# Fitting a minibinder to a DUF1801 domain-containing protein

Target, a DUF1801 domain-containing protein (possibly a single domain of it): MAGKGPTRKATKKGADGAEQAEGRFSAEELAAMKERALELKQEARRAKRGAKDDGEKELLAKVAEMEARDRALAEKVHGVVTAHAPGLTPRTWYGMPAYAKDGKVLLFFQASAKFKVRYSTLGFNDGAALDEGSMWPVAYALREWTPAVEERVVALVTRAAG

Starting binder, 88 residues: SRREREAIRVAAAIVRQLAREFLKALRERGYRHLTNEHYQEMVDVVYNELKIDIDEEFADDPRSARVVLAAVLRIIREEFREVARRLQ

Backbone model:
């Protein structure tokens, strides 16, 4: 059910969908709602344990579960965010590594294998300071980490964090 | 009690955050309204998840668990009714 998060595997009848007409959410939609509730419970538990406990442990656990190529890319993205935008708070968001500013997810990493597509995605939500004229990209495909990719991701992350 | 009020406050914050996120996500997926079945599914999913933690927290005091869960269910119903209304 995420906005810019996970995409459902099944093709549906467009945005107003046959599932809406049938009157029930799909199993995938219900699972997404459940996962979000679990993640917010985890955040509340961390707050009870102390203000210093962020969601990095949970984020890294999700990265460790990824297929090797996705994991390598996710690790690189995490390194860039922690080094270049340390004010962002790591957490999980619909099961993805994500980084929040003022409690709102600013950017996230979508593993290619989870969505059965040929690339991972570095995605940016509404709060990311990427505005440029009247049109700008808010998602980038990642297939291989090179020095050129790293330089570009550093620039994007730095700019997105404002 | 203080324990009860704090548990309700934490749960309410979670529910309000979920309501805001679900409204946004439903709009982005093209929903224009929710059926009664959609509404009940949302309530059930969130209630069942919060119930697990509340029952654990109040394992020593099942009466307090019941009080907290009743309040939490009311909050869930109110917030998700508003989600349904704002989709239209």

The site centers on a helical stretch of the target, from Glu29 to Arg45, and the preceding loop of Gly23, Arg24 and Phe25. Its hydrophobic residues, including Met33, Ala37 and Leu40, lie among lysines and arginines. The binder meets this surface with its first two helices and the loop between them.

All structures and effects on binding described here come from a structure prediction model, not from experiments. Each mutant carries changes to the binder and is built on and compared with the running best, initially the starting design.

## Helix 1 and the connecting loop

What happens with E28R, where the binder's Glu28, in helix 1, only grazes target Gly3 and Lys4?

Prediction: The mutant comes out ahead and becomes the running best. Arg28 brushes target Trp93, and binder Phe22 gains a contact with target Tyr94. The arginine touches so little that the benefit may be indirect.

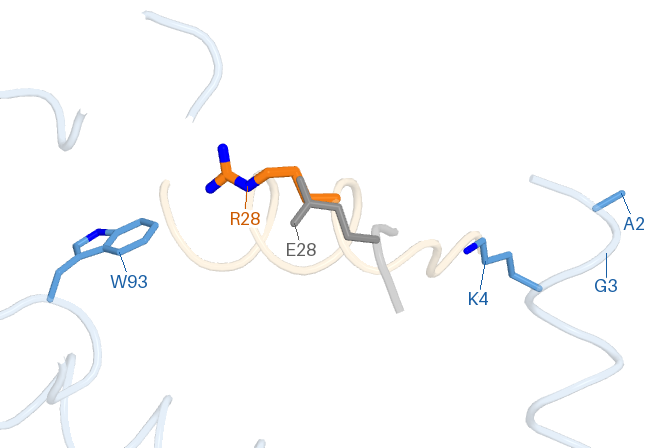
E28R with target Gly3, Lys4 and Trp93; the old side chain is gray, the new one orange and the target's residues blue. These views use one predicted model apiece and draw its polar contacts as dashes; a bond that most other predictions lack is treated as absent in the text.

Do R27E and L34E make a difference? Binder Arg27, in helix 1, has no lasting contact with the target, and Leu34, in the loop, just reaches target Phe25.

Prediction: The mutant finishes about level, and the running best stays. Neither glutamate engages the target, which probably explains why the added negative charge matters little.

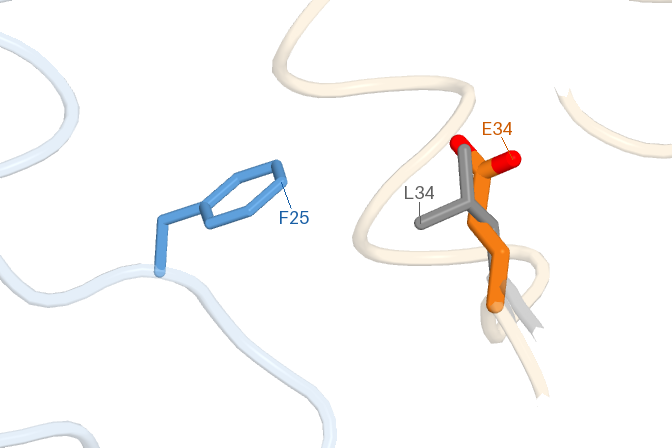
L34E with target Phe25.

## The two helices against the target

How does the binder take F22W with E41K? Its Phe22, in helix 1, rests against target Met33, Arg36 and Tyr94. Its Glu41, in helix 2, touches target Arg24, Phe25 and Leu30, with a salt bridge to Arg24 and a hydrogen bond to the Phe25 backbone.

Prediction: The effect is negative, and both changes are dropped. Trp22 loses target Arg36, and the new lysine keeps only target Leu30. The binder shifts, and its Ile14 leaves target Leu40 and Lys41. A positive charge near target Arg24 is a plausible cause, though the bulky tryptophan may contribute.

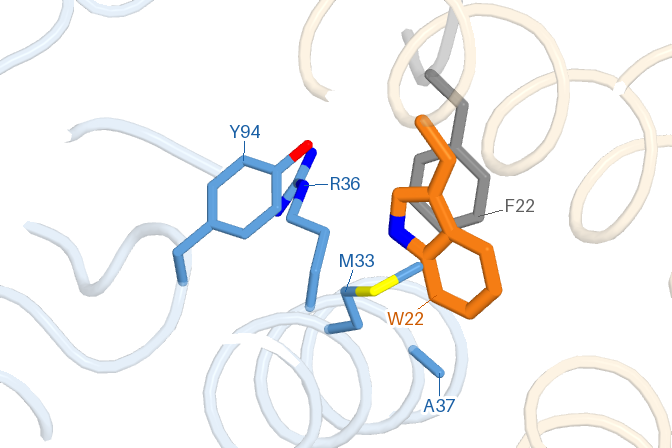
F22W with target Met33, Arg36, Ala37 and Tyr94.

What about L18F with L50V? Binder Leu18, in helix 1, nestles against target Arg36, Ala37 and Leu40, while Leu50, in helix 2, leans on target Lys41.

Prediction: This mutant comes out far behind. Phe18 keeps the leucine's partners and adds target Met33, but the shorter Val50 loses touch with the target, and binder Ile14 parts from target Leu40. The ring may crowd one spot while the valine leaves a gap at another; their shares cannot be separated.

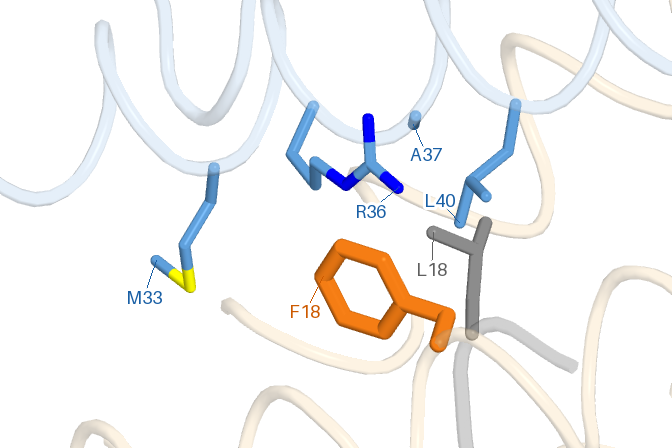
L18F with target Met33, Arg36, Ala37 and Leu40.

What follows from E41D and D53A, both in helix 2? Binder Glu41 holds the target's Arg24 and Phe25, and binder Asp53 forms salt bridges with target Lys41 and Arg45.

Prediction: The pair falls behind the running best. Asp41 still pairs with target Arg24 but loses the backbone hydrogen bond and the packing, presumably because it is one carbon shorter. Ala53 can form no salt bridge. Either loss could account for the result.

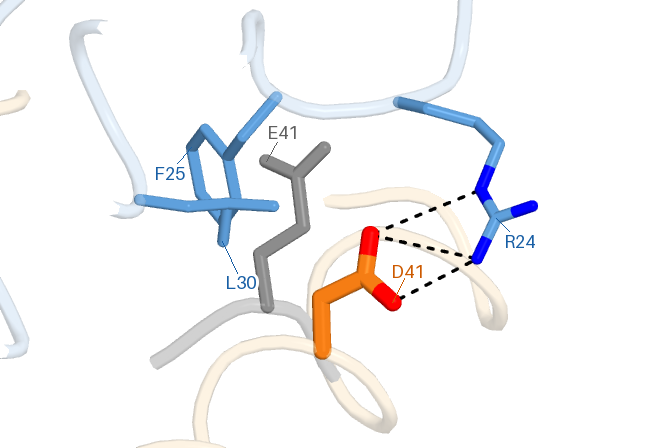
E41D with target Arg24, Phe25 and Leu30.

How does Q17M fare, given that binder Gln17, in helix 1, lies against target Leu40?

Prediction: Its effect is negative. Met17 touches the same leucine and gains no partner, while contacts elsewhere disappear, including the salt bridge from binder Glu49 to target Lys34. The local contacts do not explain the decline.

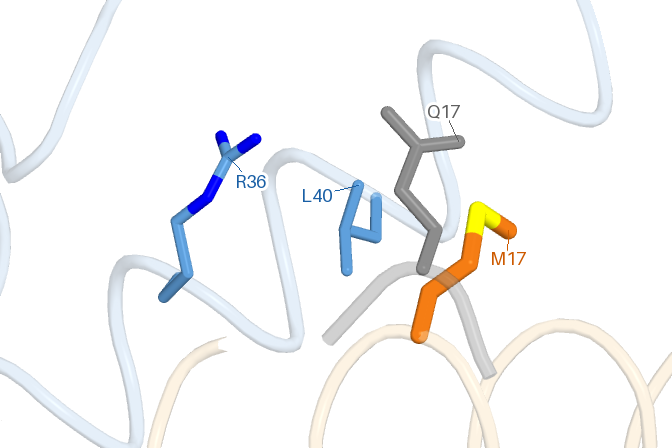
Q17M with target Arg36 and Leu40.

And Q17R together with H38T? Binder Gln17 touches target Leu40. His38, in helix 2, lies along target Gly23, Arg24 and Phe25 and hydrogen bonds to the backbone of Gly23 and Arg24.

Prediction: The mutant comes out ahead, and both changes join the running best. Arg17 keeps the Leu40 contact and adds a salt bridge to target Glu43, despite the nearby positive charge of target Arg36. Thr38 still touches target Arg24 and Phe25, without the hydrogen bonds. The new salt bridge may supply the gain, but neither change is tested alone.

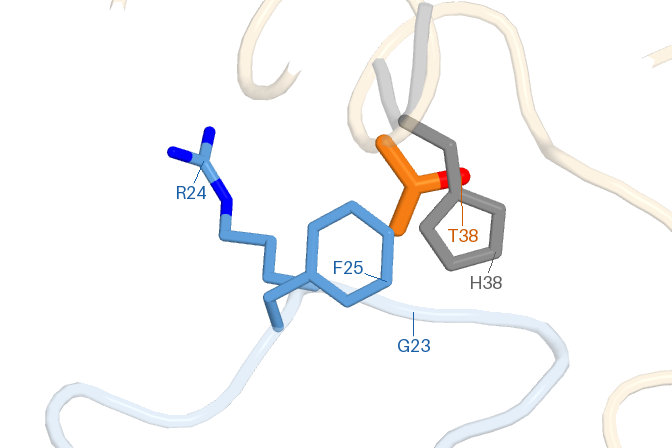
H38T with target Gly23, Arg24 and Phe25.

What does E41W do? Binder Glu41 pairs with target Arg24, hydrogen bonds to the backbone of target Phe25 and touches target Leu30.

Prediction: It puts the design behind. Trp41 retains only the Leu30 contact, and binder Thr35 loses its hydrogen bond to target Gly23. This single change suggests that a larger surface cannot replace the carboxylate's polar hold on the target loop.

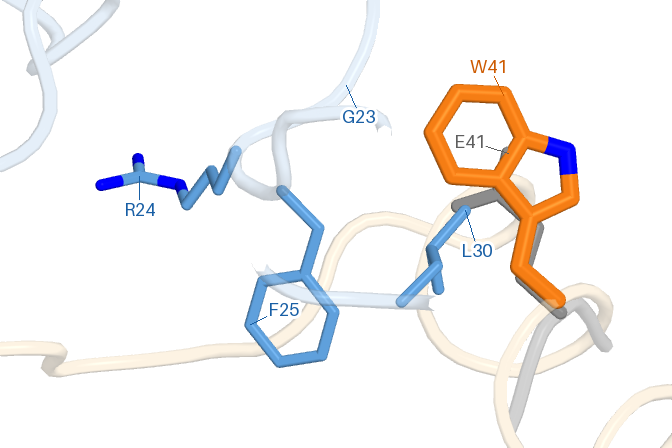
E41W with target Gly23, Arg24, Phe25 and Leu30.

Where do V10I and L18R, both in helix 1, leave the design? Binder Val10 makes no regular contact with the target, whereas Leu18 sits against target Arg36, Ala37 and Leu40.

Prediction: They leave it far behind. The model cannot place this binder reliably, so no new contacts can be read. A charge forced into a hydrophobic spot beside target Arg36 is a reasonable suspect, but this is uncertain, and V10I cannot be excluded.

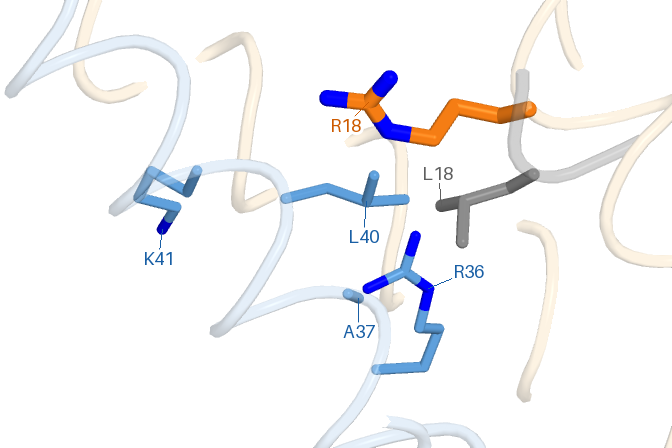
L18R with target Arg36, Ala37, Leu40 and Lys41.

## Around the target's Arg24 loop and Met33

Does E37Y matter, where binder Glu37, in helix 2, only skims target Gly23 and Arg24?

Prediction: The effect is about neutral, and the change is not kept. Tyr37 settles against target Arg24, while binder Glu49 loses some packing with target Lys41. The two differences may offset each other.

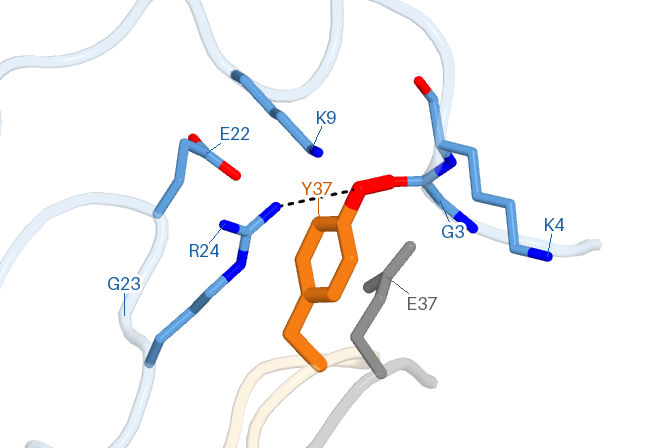
E37Y with target Glu22, Gly23 and Arg24.

What if the changes are R32Y and E37M? Binder Arg32, in the loop, has no settled partner on the target, and Glu37 lightly touches target Gly23 and Arg24.

Prediction: The mutant comes out behind. Met37 lies against target Arg24, and Tyr32 finds no partner. The binder moves, losing packing between its Phe22 and target Arg36 and between its Tyr31 and target Glu29. That movement may be the cost, though which change causes it is unclear.

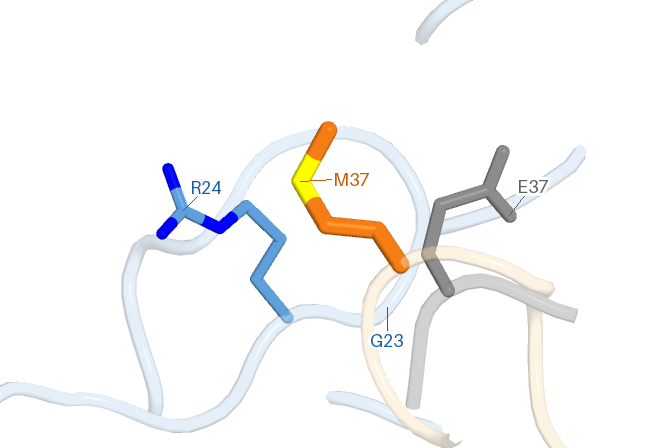
E37M with target Gly23 and Arg24.

How do A25V and E41L work out? Binder Ala25, in helix 1, grazes target Tyr94, and Glu41 makes its polar contacts with target Arg24 and Phe25.

Prediction: The effect is strongly negative. Val25 reaches target Lys4, but Leu41 touches only target Leu30. The binder shifts, and the hydrogen bonds from its Thr35 to target Gly23 and its Arg28 to target Asn125 are lost. Removing the carboxylate probably loosens the hold on the loop, and the valine may add to the damage.

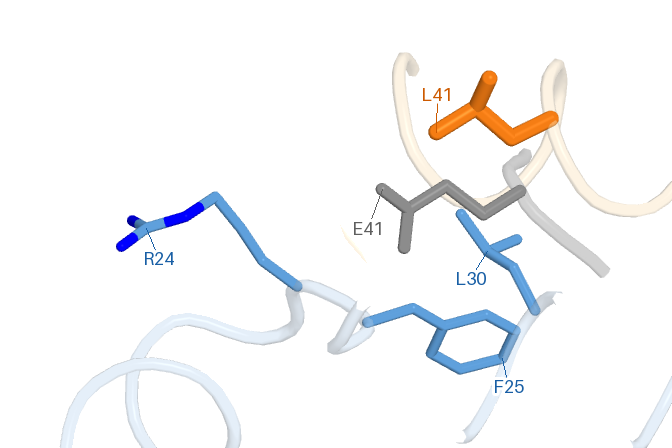
E41L with target Arg24, Phe25 and Leu30.

What comes of H33F, at a binder loop position where histidine has no consistent contact with the target?

Prediction: The result is roughly a tie, so the running best stands. Phe33 also stays clear of the target, which likely explains the outcome. Binder Arg29 picks up a contact with target Lys4, to no evident benefit.

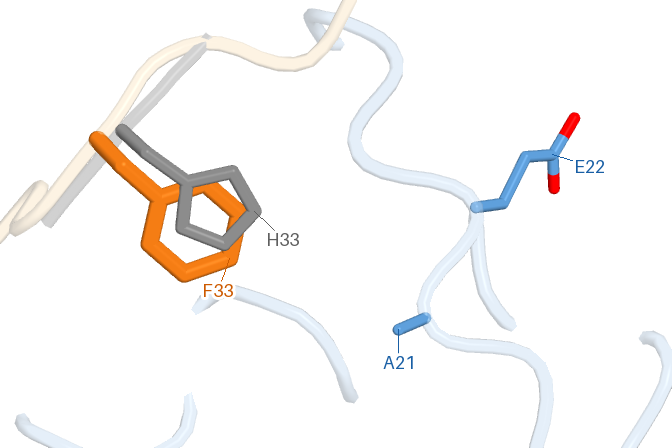
H33F with target Ala21 and Glu22.

How does F22Y fare alongside G30L? Binder Phe22, in helix 1, rests on target Met33, Arg36 and Tyr94, and Gly30, in the loop, has no steady partner.

Prediction: The effect is positive, and this mutant becomes the running best. Tyr22 preserves the ring's contacts and adds a hydrogen bond to the backbone of target Met33. Binder Glu49 regains a salt bridge with target Lys34, although binder Arg28 loses its bond to target Asn125. The hydroxyl offers a likely explanation, but the new leucine, which stays off the target, could act through the shape of the loop.

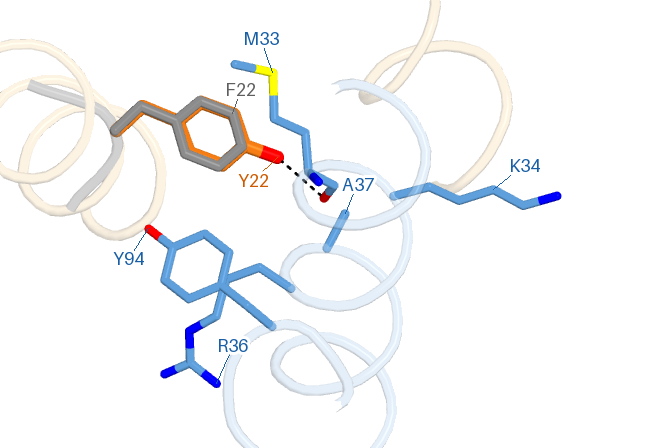
F22Y with target Met33, Lys34, Arg36 and Tyr94.

What is the effect of E41F, with binder Glu41 still bonded to target Arg24 and Phe25 and touching target Leu30?

Prediction: The mutant lands far behind. Phe41 keeps only target Leu30, the binder shifts, and its Thr35, Glu37 and Thr38 all lose contacts with the target loop. A phenyl ring can make neither of the glutamate's polar bonds, which appear to steady the neighboring contacts too.

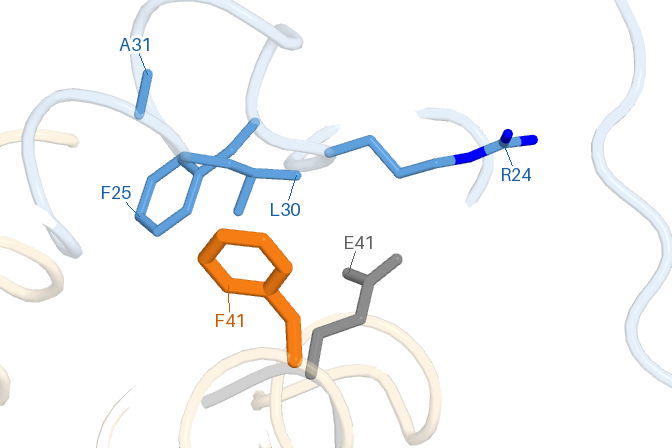
E41F with target Arg24, Phe25, Leu30 and Ala31.

What happens with T38H and A59R? Binder Thr38, in helix 2, touches target Arg24 and Phe25, while Ala59, in the loop beyond that helix, makes no lasting contact.

Prediction: The mutant comes out about even, and neither change is kept. His38 recovers contact with target Gly23 and a hydrogen bond to the backbone of target Arg24; Arg59 finds no partner. Position 38 seems to accept either residue, which hints that Q17R drives the earlier joint gain.

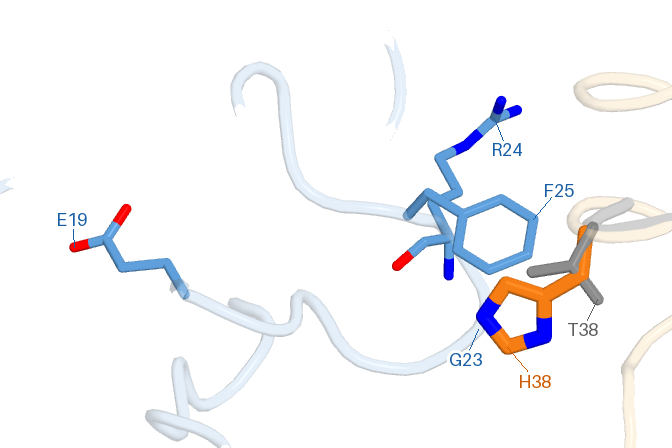
T38H with target Gly23, Arg24 and Phe25.

## The interface as a whole

The overall best design carries Q17R, F22Y, E28R, G30L and H38T. It comes out far ahead of the start in the prediction, with a confidently modelled interface.

Its sequence: SRREREAIRVAAAIVRRLAREYLKALRRRLYRHLTNETYQEMVDVVYNELKIDIDEEFADDPRSARVVLAAVLRIIREEFREVARRLQ

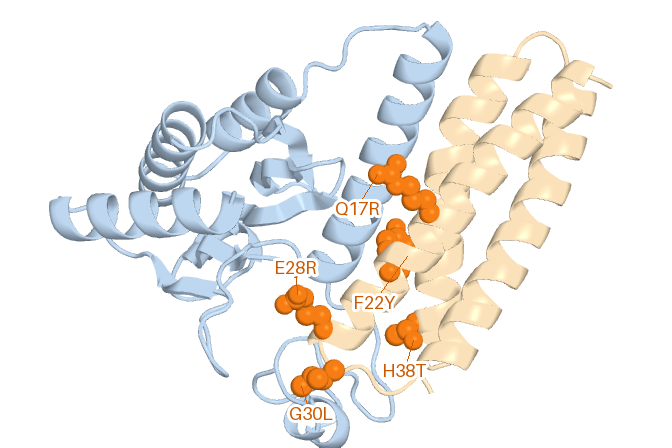
The final complex, with the target pale blue, the binder pale orange and side chains that differ from the start as orange spheres.

The predictions favor a hydrophobic center bordered by acidic side chains. In the center, binder Leu18 meets target Ala37 and Leu40, while binder Leu26, Met42 and Val45 cover target Phe25 and Met33. Around it, binder Glu21 pairs with target Arg36, binder Glu49 with target Lys34 and Lys41, and binder Asp53 with target Lys41 and Arg45. These roles rest mainly on the modelled structure, since none of these positions is changed alone.

The clearest preference is for glutamate at binder position 41, with the charge and reach to engage both target Arg24 and the Phe25 backbone. Every mutant that replaces it falls behind. The predictions also favor arginine at binder position 28 and, on the evidence of paired changes, tyrosine at 22 for a backbone hydrogen bond and arginine at 17 to reach target Glu43.

They argue against methionine at binder position 17 and, less directly, against phenylalanine or arginine at 18, tryptophan at 22, smaller side chains at 50 and 53, and R32Y combined with E37M. The changes tried at positions 27, 33, 34 and 59, which have little or no contact with the target, leave predicted binding about where it is.